An arginine in a loop marked the edge of this site on a bacterial alpha/beta fold hydrolase, its positive charge lying beside a helical surface of leucine, phenylalanine and polar side chains. The binder was a 112-residue nanobody. Every structure and every effect on binding described here was computed, and none was measured.

Target sequence: MSYAHINGIRLHYETEGHGPPLLFVAGLGQPAVAWDPALVQQMATQYQVITYDNRGTGLSDKPDEPYTIALFASDAVGLLDTLNIPRAHVFGVSMGGMIAQELGINAASRVASLTLGCTTPGGRNAVQAPPESLKMLEGRAGMTPEAAARDGWKLSFSDDFIRTHQAELEGHMRRGLTQVTPRFAYERHFQATLTLRVFKQLKEITAPTLVITGKDDILIPAANSEILAREIPGAELTLLDNAGHGFFISARERFVPVFQEFLTRHPL

Starting nanobody: EVQLVESGGGLVQAGGSLRLSCVASGIIDKYTAMAWYRQPPGNERDWVATIYLKMTMYADSVKGRFTVSRDNAKNTLYLQMNSLEPEDTATYYCWDYQEDIWGQGTLVTVSS

This is the structural model for those sequences.
């Protein structure tokens, strides 16, 4: 159990492995305990993997005040400062990918490389989720945390994957349920995601960048990753067949080799 | 060419109420994330309220006093402001998150 005092709050973080630092940035409302342990363990064979609870989640403080992507990025910089890490590889998914974009633009000196998973630049140029996906999100209101988590599998995984990997998905859900994000904090996270607009600044990103997502993502359509890869100079794009928003779980065996190969080409 | 036009501002005594309207030239519905911001004289624009899907969110300074709503049939966003205080004096703007467009604003002045 490790804590850092950053921007007036306590942030919980964990490290695993040795080697060049690799920062994992979680998505909307997701505590660090929800990261797939197999993914963390695989990357920790070559990297010092750093996971942490974004403000409002897990074991970190949860002030009931406005959150922004810039504030989340400032927390990440503060964590690197506390750990005496001048530069790190950054991997962010969904909202964590928005935070990673912010880091690449406004904290470039701290970023050795970017891996942007299932994310969007926000704003006018972003591709919105289709209405049927938004109906699924809306329909989860009022559910218990467990019911909402199970219902939410449809937003991240195919019906076939859900049917054939029940035990694995139950395990991920149970870890996340040990540290449920309060509703007010979830709403603060949601508000933060609505304000991101970095499309015009993507050309300013100089860090080596991998953009990766599942082709079937119904929450943040894969077209957003195509936009990111086109606008970020030198970015590499990987679109995973038969995978959606949860590609780092459902397609881990295809994701990890691509991720490791990318990082190997861009040492600190 | 989407436009947003705010109206309903004016002079009101402290403790009073106003209802602001924001009419859109295009369709706004629950899938359109919309916000109210305000700019006090000589200051930056401050977030006031957001509406998206069934979710409404408010700045701490206005919680319990202001209510954001919309009427899809009229393409109109509303801000009901009750128990107004002199600190609420500002130009109020509506904003479309996706299109990143602002209205021209409507001035609210709250006298003590």
């Amino acid at each position: 159990m490790s804590y850092a005092h950053i921007n007036g709050i306590r942030l919980h973080y964990e490290t695993e492995g040795h080697g060049p630092p690799l920062l994992f940035v979680a998505g909307l409302g997701q505590p660090a305990v929800a990261w797939d342990p197999a993914l963390v363990q695989q990357m920790a064979t070559q990297y010092q993997v750093i996971t942490y609870d974004n403000r409002g989640t897990g074991l970190s403080d949860k002030p009931d005040e406005p959150y922004t992507i810039a504030l989340f990025a400032s927390d990440a910089v503060g964590l690197l400062d506390t750990l005496n890490i001048p530069r790190a590889h950054v991997f962010g998914v969904s909202m964590g990918g928005m935070i990673a974009q912010e880091l690449g633009i406004n904290a470039a000196s701290r970023v050795a490389s970017l891996t942007l998973g299932c994310t969007t630049p926000g704003g006018r140029n972003a591709v919105q989720a289709p209405p049927e996906s938004l109906k699924m999100l809306e329909g989860r209101a009022g559910m218990t945390p467990e019911a909402a988590a199970r219902d939410g599998w449809k937003l991240s995984f195919s019906d076939d994957f859900i049917r054939t990997h029940q035990a694995e998905l139950e395990g991920h859900m149970r870890r996340g349920l040990t540290q449920v994000t309060p509703r007010f904090a979830y709403e603060r996270h949601f508000q933060a995601t609505l304000t991101l607009r970095v499309f015009k600044q993507l050309k300013e990103i100089t860090a080596p960048t991998l953009v990766i997502t599942g082709k079937d993502d119904i929450l943040i359509p894969a077209a957003n990753s195509e936009i990111l890869a086109r606008e970020i100079p030198g970015a590499e794009l990987t679109l995973l067949d038969n995978a959606g928003h949860g590609f780092f779980i459902s397609a881990r065996e295809r994701f990890v080799p691509v991720f490791q190969e990318f990082l190997t080409r861009h040492p600190l | 060419e989407v436009q947003l036009v705010e109206s309903g501002g004016g002079l009101v005594q402290a403790g009073g109420s106003l209802r602001l309207s924001c009419v859109a030239s295009g369709i706004i519905d629950k899938y359109t994330a919309m916000a109210w911001y305000r700019q006090p004289p000589g200051n930056e624009r401050d977030w006031v309220a957001t509406i998206y899907l069934k979710m409404t969110m408010y700045a701490d300074s206005v919680k319990g006093r202001f209510t954001v709503s919309r009427d899809n049939a009229k393409n109109t966003l509303y801000l009901q402001m009750n128990s107004l205080e002199p600190e609420d004096t500002a130009t109020y703007y509506c904003w479309d998150y996706q299109e990143d467009i602002w209205g021209q604003g409507t001035l609210v002045t709250v006298s003590s």

Numbering runs sequentially along each chain, without an antibody scheme, so residues numbered above 112 always belong to the target.

In the starting model, the binder's CDR1 loop met target P131, L134 and E138, CDR2 lay against the helix bearing F190, Q191 and L194, and CDR3 reached the loop arginines R124 and R197. Each variant was made from, and compared with, the best design up to that point, called the parent sequence.

The first variant, Y97N/Q98G/D100Y, altered CDR3. Binder Y97 had rested on L194 and T195 and hydrogen-bonded to Q191 and R197, Q98 had bonded to G123, R124, A126 and Q128, and D100 had formed a salt bridge with R197. Our calculations indicated that these substitutions disfavored complex formation. N97 only grazed the target and G98 made no lasting contact, although Y100 lay against G123, R124 and R197. The combined losses may have outweighed that new packing.

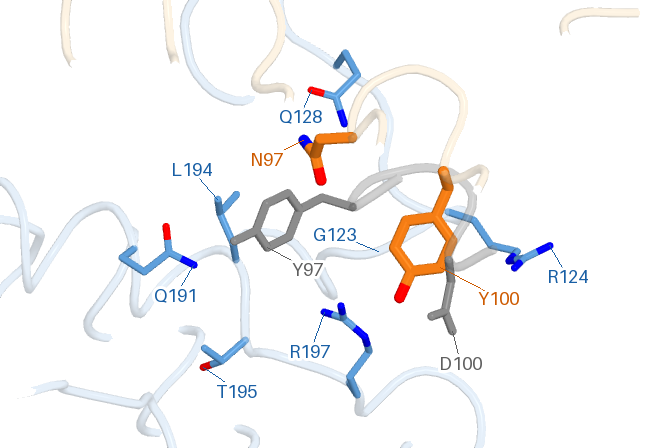
Y97N and D100Y near target R124, L194 and R197, with old side chains in gray, new ones in orange and target residues in blue. Throughout, dashed lines are the polar contacts of just the one model drawn; the text follows the consensus of the predictions, so the two can differ.

T50K/Y97E replaced two binder residues that had hydrogen-bonded to target Q191. The pair probably impaired binding severely, and the model could not place the binder reliably. New charges near the nonpolar L194 may have been costly, but neither substitution was examined alone.

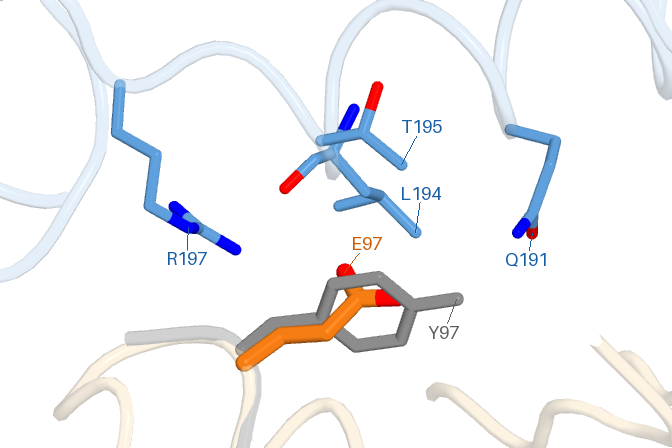
Y97E laid onto the parent's pose, beside target Q191, L194, T195 and R197.

D100A removed the carboxylate that had paired with target R197. When binding was evaluated in the model, this substitution hurt it. The alanine scarcely reached R197, and binder T50, D60 and W95 lost their respective contacts with Q191, R188 and R197, suggesting a disturbance that extended beyond one ion pair.

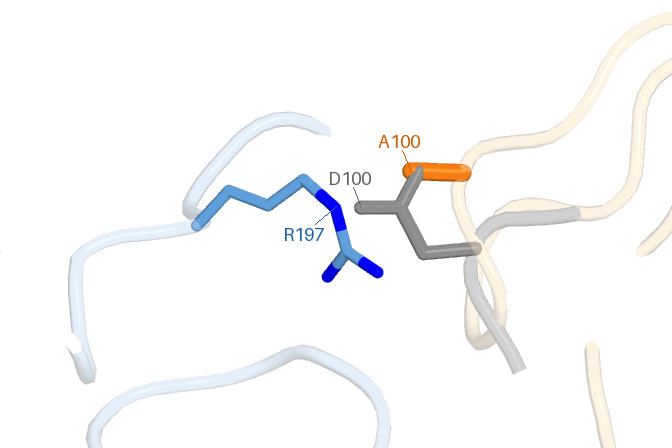
D100A beside target R197.

Y58F/Y97N changed one tyrosine with no regular target contact and another that had touched Q191, L194, T195 and R197. When both were introduced into the parent sequence, predicted binding held steady. N97 made only glancing contacts, but binder D29 gained a hydrogen bond to Q128, L53 met L137 and M57 met F190, perhaps in compensation.

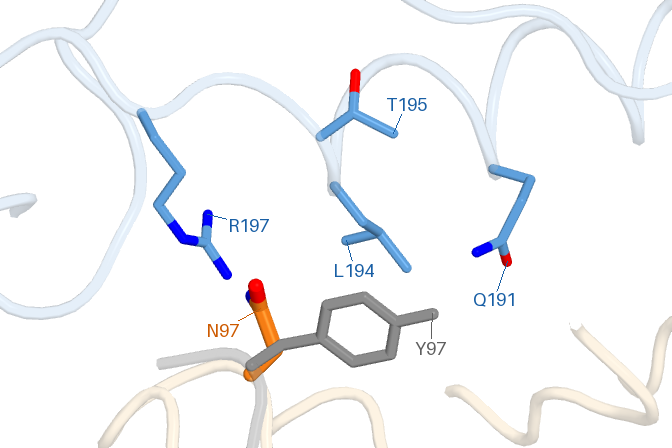
Y97N with target Q191, L194, T195 and R197.

In M55N/Q98Y/E99I, the methionine had leaned on target F190, the glutamine had bonded to the loop around R124, and the glutamate had paired with R124 itself. This binder was expected to stick about as well as the parent sequence. N55 lost touch with the target, while Y98 and I99 both bonded to R124 through their backbones. Such bonds need no particular side chain, which may explain the tolerance.

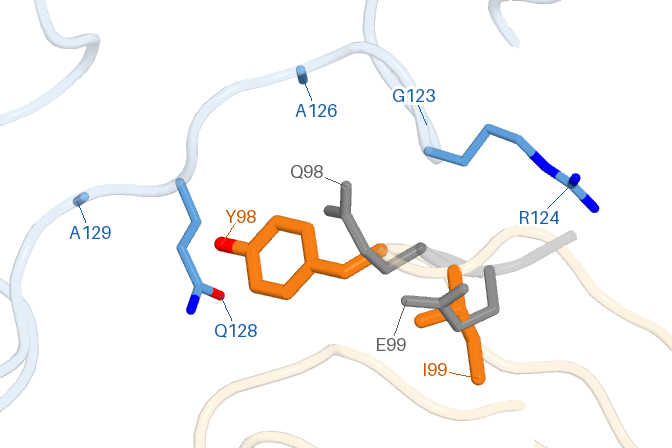
Q98Y and E99I with target G123, R124, A126 and Q128.

Y52M/M55R/Y97G replaced three residues that between them had covered target F190 and L194. The calculations indicated that this combination strongly disfavored complex formation. No dependable arrangement of the two proteins emerged. Removing two aromatic rings and adding a charge plausibly left the hydrophobic patch without a suitable partner.

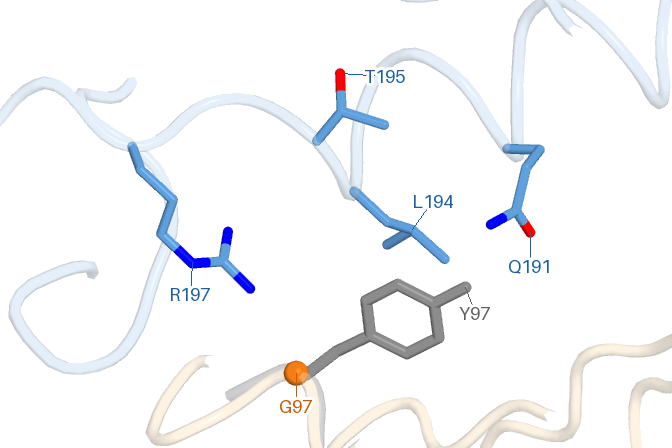
Y97G with target Q191, L194, T195 and R197.

Before K30Q/Y31F/Y52Q, binder K30 had formed a salt bridge with E138, Y31 had sat on P131 and L134, and Y52 on F190 and L194. These substitutions probably made little difference to binding. Q30 let go of the target and Q52 merely brushed it, but F31 kept both contacts, suggesting that the ring sufficed there without a hydroxyl. New packing of binder M57 on F190 and W95 on L194 may have offset the losses.

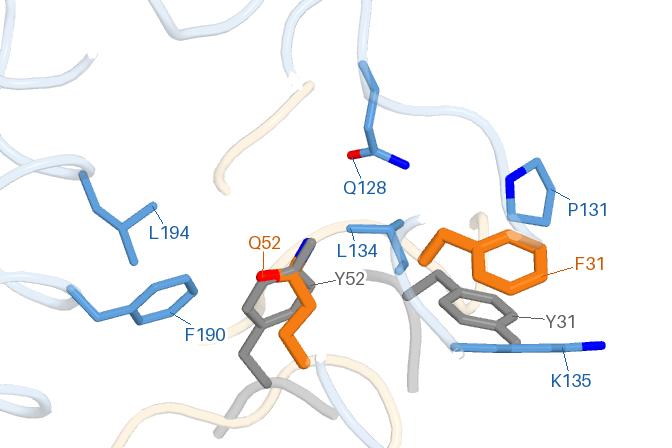
Y31F and Y52Q with target P131, L134, F190 and L194.

D100G removed the whole side chain that had paired with target R197. On evaluation, it neither helped nor hurt modelled binding. The glycine hardly touched R197, but the backbone of binder Q98 gained a hydrogen bond to it. The salt bridge therefore seemed dispensable, and glycine's flexibility may have allowed an adjustment that alanine did not.

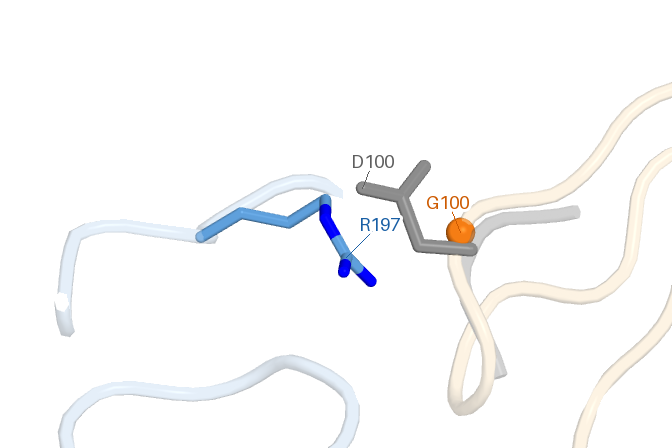
D100G beside target R197.

M57Y/D100E enlarged both the residue lying on target E187 and Q191 and the acid facing R197. With these substitutions in the parent sequence, predicted binding declined. Y57 added contact with F190 and E100 kept the salt bridge, but binder Y97 lost its hydrogen bonds to Q191 and R197. The larger side chains may have shifted the fit, though the contacts gave no clear cause.

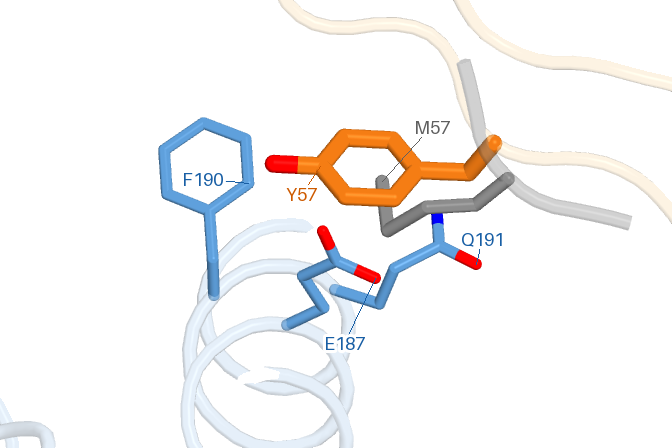
M57Y with target E187, F190 and Q191.

K30R exchanged the lysine paired with target E138 for another positive residue. The binder bearing it was predicted to stick better than the parent sequence, until then still the starting design, and K30R was carried forward. R30 itself made no persistent contact. Elsewhere, binder D29 and W47 gained hydrogen bonds to Q128 and Q191 and L53 met L137, while Y97 and Q98 lost hydrogen bonds. The benefit may thus have come indirectly, through a resettling of the interface.

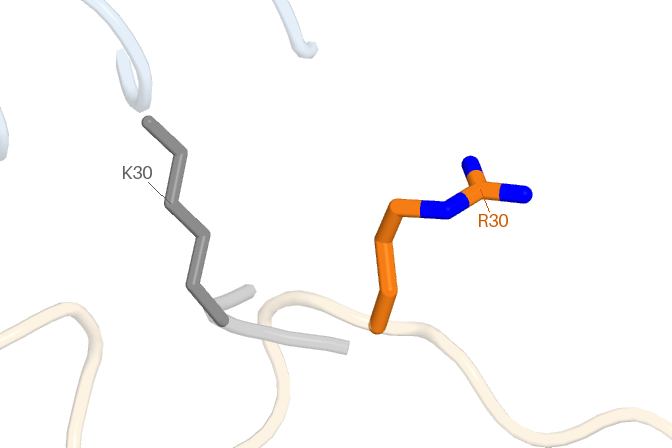
K30R, with the earlier binder laid onto the variant's pose and no target residue near enough to draw.

Q98N shortened a residue that now bonded to the backbones of target G123 and R124. Our calculations indicated that it was neutral toward complex formation, and the parent sequence stayed as it was. N98 kept the backbone bond to R124 and gained a bond to Q128 in place of G123, apparently an even trade.

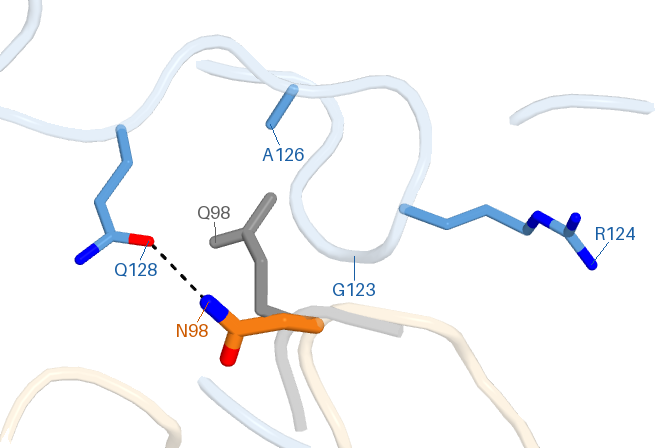
Q98N with target G123, R124, A126 and Q128.

In M55H/W95E/Q98E, the methionine had touched target Y186, E187 and F190, the tryptophan had covered L194, and the glutamine had bonded to G123 and R124. This variant probably impaired binding greatly, and its position on the target was left uncertain. Trading a large nonpolar ring for a carboxylate beside L194 was a plausible cause, although the other substitutions could have contributed.

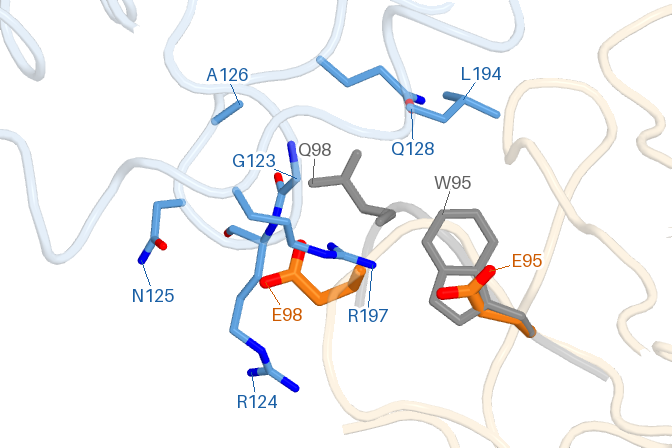
Q98E and W95E laid onto the parent's pose, near target G123, R124, Q128, L194 and R197.

M57I/Q98N again shortened the glutamine beside target G123 and R124, and also replaced the methionine lying on E187 and F190. Evaluation showed that the pair helped computed binding, and both substitutions entered the parent sequence. I57 touched only E187, and N98 rested against Q128. Because Q98N alone had been neutral, the gain likely depended on M57I, at least in this pairing. Isoleucine is less flexible than methionine and may have cost less to immobilize, but the contacts themselves offered no explanation.

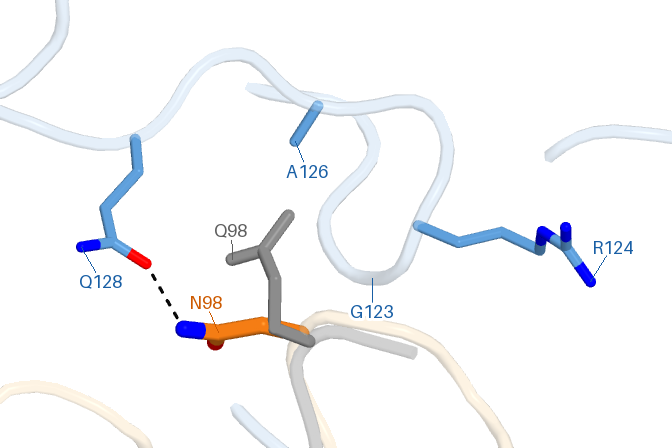
Q98N beside target G123, R124, A126 and Q128.

Y52F/T56R/E99L changed the ring on target F190 and two residues that had only skimmed E187 and R124. When these were introduced, predicted binding improved, and all three were kept. F52 stayed on F190, R56 and L99 remained marginal, binder W47 regained a hydrogen bond to Q191, and K54 reached A141. A less polar ring may have suited F190, or added positive charge the nearby E187, but the effects could not be separated.

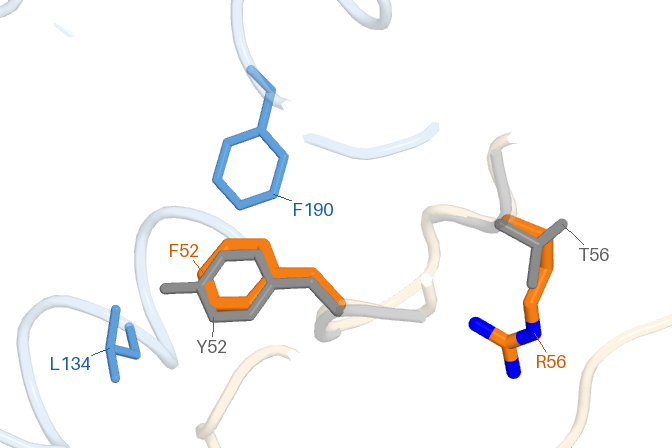
Y52F and T56R with target L134 and F190.

Y31R/L53I/D100E altered the ring on target P131 and L134, the leucine on L137 and E138, and the aspartate touching R124 and R197. This binder was expected to stick less well than the parent sequence. R31 lost P131 and I53 exchanged L137 for L134, while E100 extended its loop contacts. Binder R30 lost a salt bridge it had by then formed with E138, and W47 lost its contact with target P66 and its bond to Q191. Poorer nonpolar packing may have been responsible.

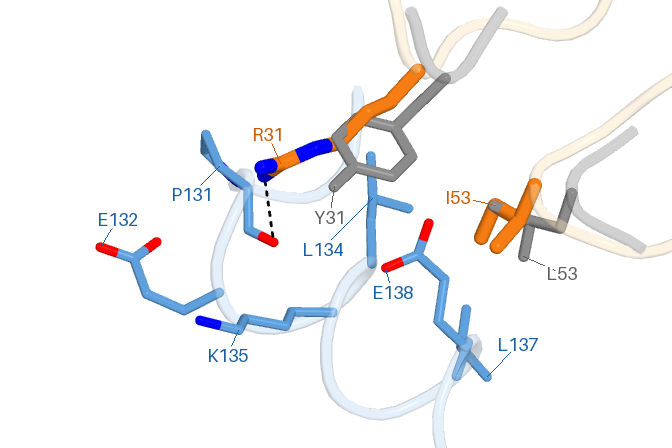
Y31R and L53I with target P131, L134, L137 and E138.

Y97W replaced a tyrosine that now nestled against target G122, G123 and L194 and hydrogen-bonded to the G123 backbone. The calculations indicated that this single substitution strongly disfavored complex formation. W97 retained only L194. The bulkier indole, lacking the hydroxyl, presumably fitted poorly against the glycine loop. Since the small asparagine had been tolerated in one earlier variant, excess size may have mattered more than the lost bond.

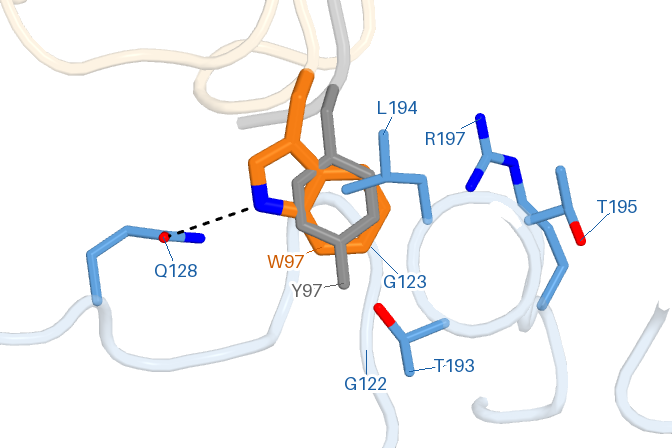
Y97W with target G122, G123, L194 and R197.

F52Y/K54R/I57W changed the phenylalanine on target F190, the lysine on E138 and A141, and the isoleucine on E187. Together they probably impaired binding. Y52 added L194, R54 formed a salt bridge with E138, and W57 spread over E187, F190 and Q191. However, binder R30 lost its own bridge to E138, and W47 lost target P66 and its bond to Q191, so the new side chains may have competed with existing ones.

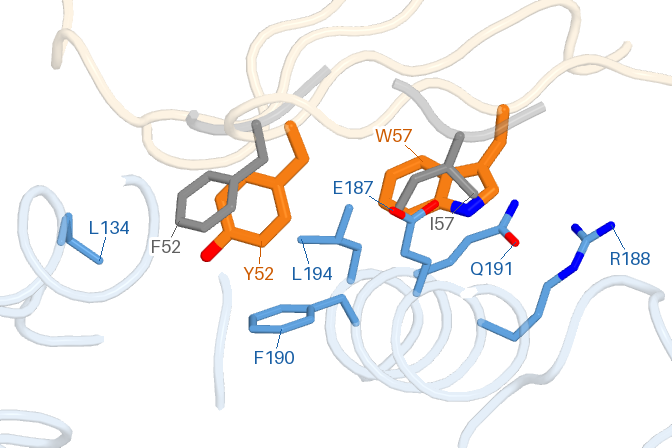
I57W and F52Y with target E187, F190, Q191 and L194.

The best design overall was K30R/Y52F/T56R/M57I/Q98N/E99L. It was predicted to bind far better than the starting nanobody, with a confidently modelled interface.

Final nanobody: EVQLVESGGGLVQAGGSLRLSCVASGIIDRYTAMAWYRQPPGNERDWVATIFLKMRIYADSVKGRFTVSRDNAKNTLYLQMNSLEPEDTATYYCWDYNLDIWGQGTLVTVSS

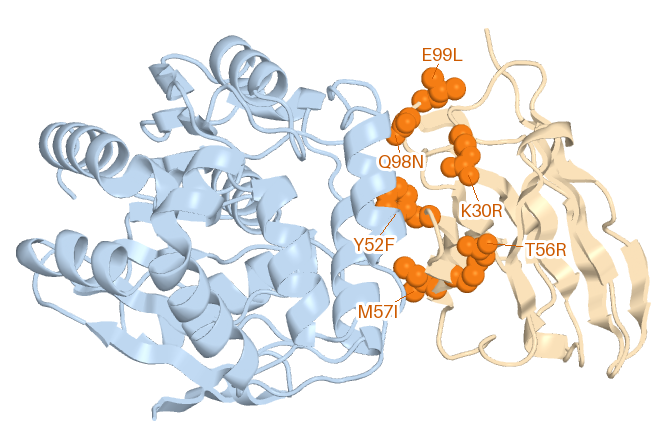
The whole final complex, with the target in pale blue, the binder in pale orange and side chains that differ from the start as orange spheres.

Against this target, the predictions favored a nonpolar centre. Binder F52 and M55 covered target F190, while A33, W95 and Y97 gathered on L194, with the tyrosine also reaching the glycine loop. An aromatic ring at binder position 31 suited P131 and L134, leucine at 53 met L137, and W47 and T50 supplied hydrogen bonds to Q191. Isoleucine at 57, together with asparagine at 98, was preferred.

Around that centre, the favored design matched charges: binder R30 with target E138, D60 with R188, K63 with target D64, and D100 with R197. Not every pair appeared essential, and positions 98 and 99 accepted quite different side chains. The predictions argued against tryptophan at 97 and alanine at 100, each tested alone. With less certainty, because the substitutions came in groups, they also argued against aromatic residues at 57, glutamate at 100, and new charges at 31, 50, 55, 95 or 97, where the favored side chains were uncharged.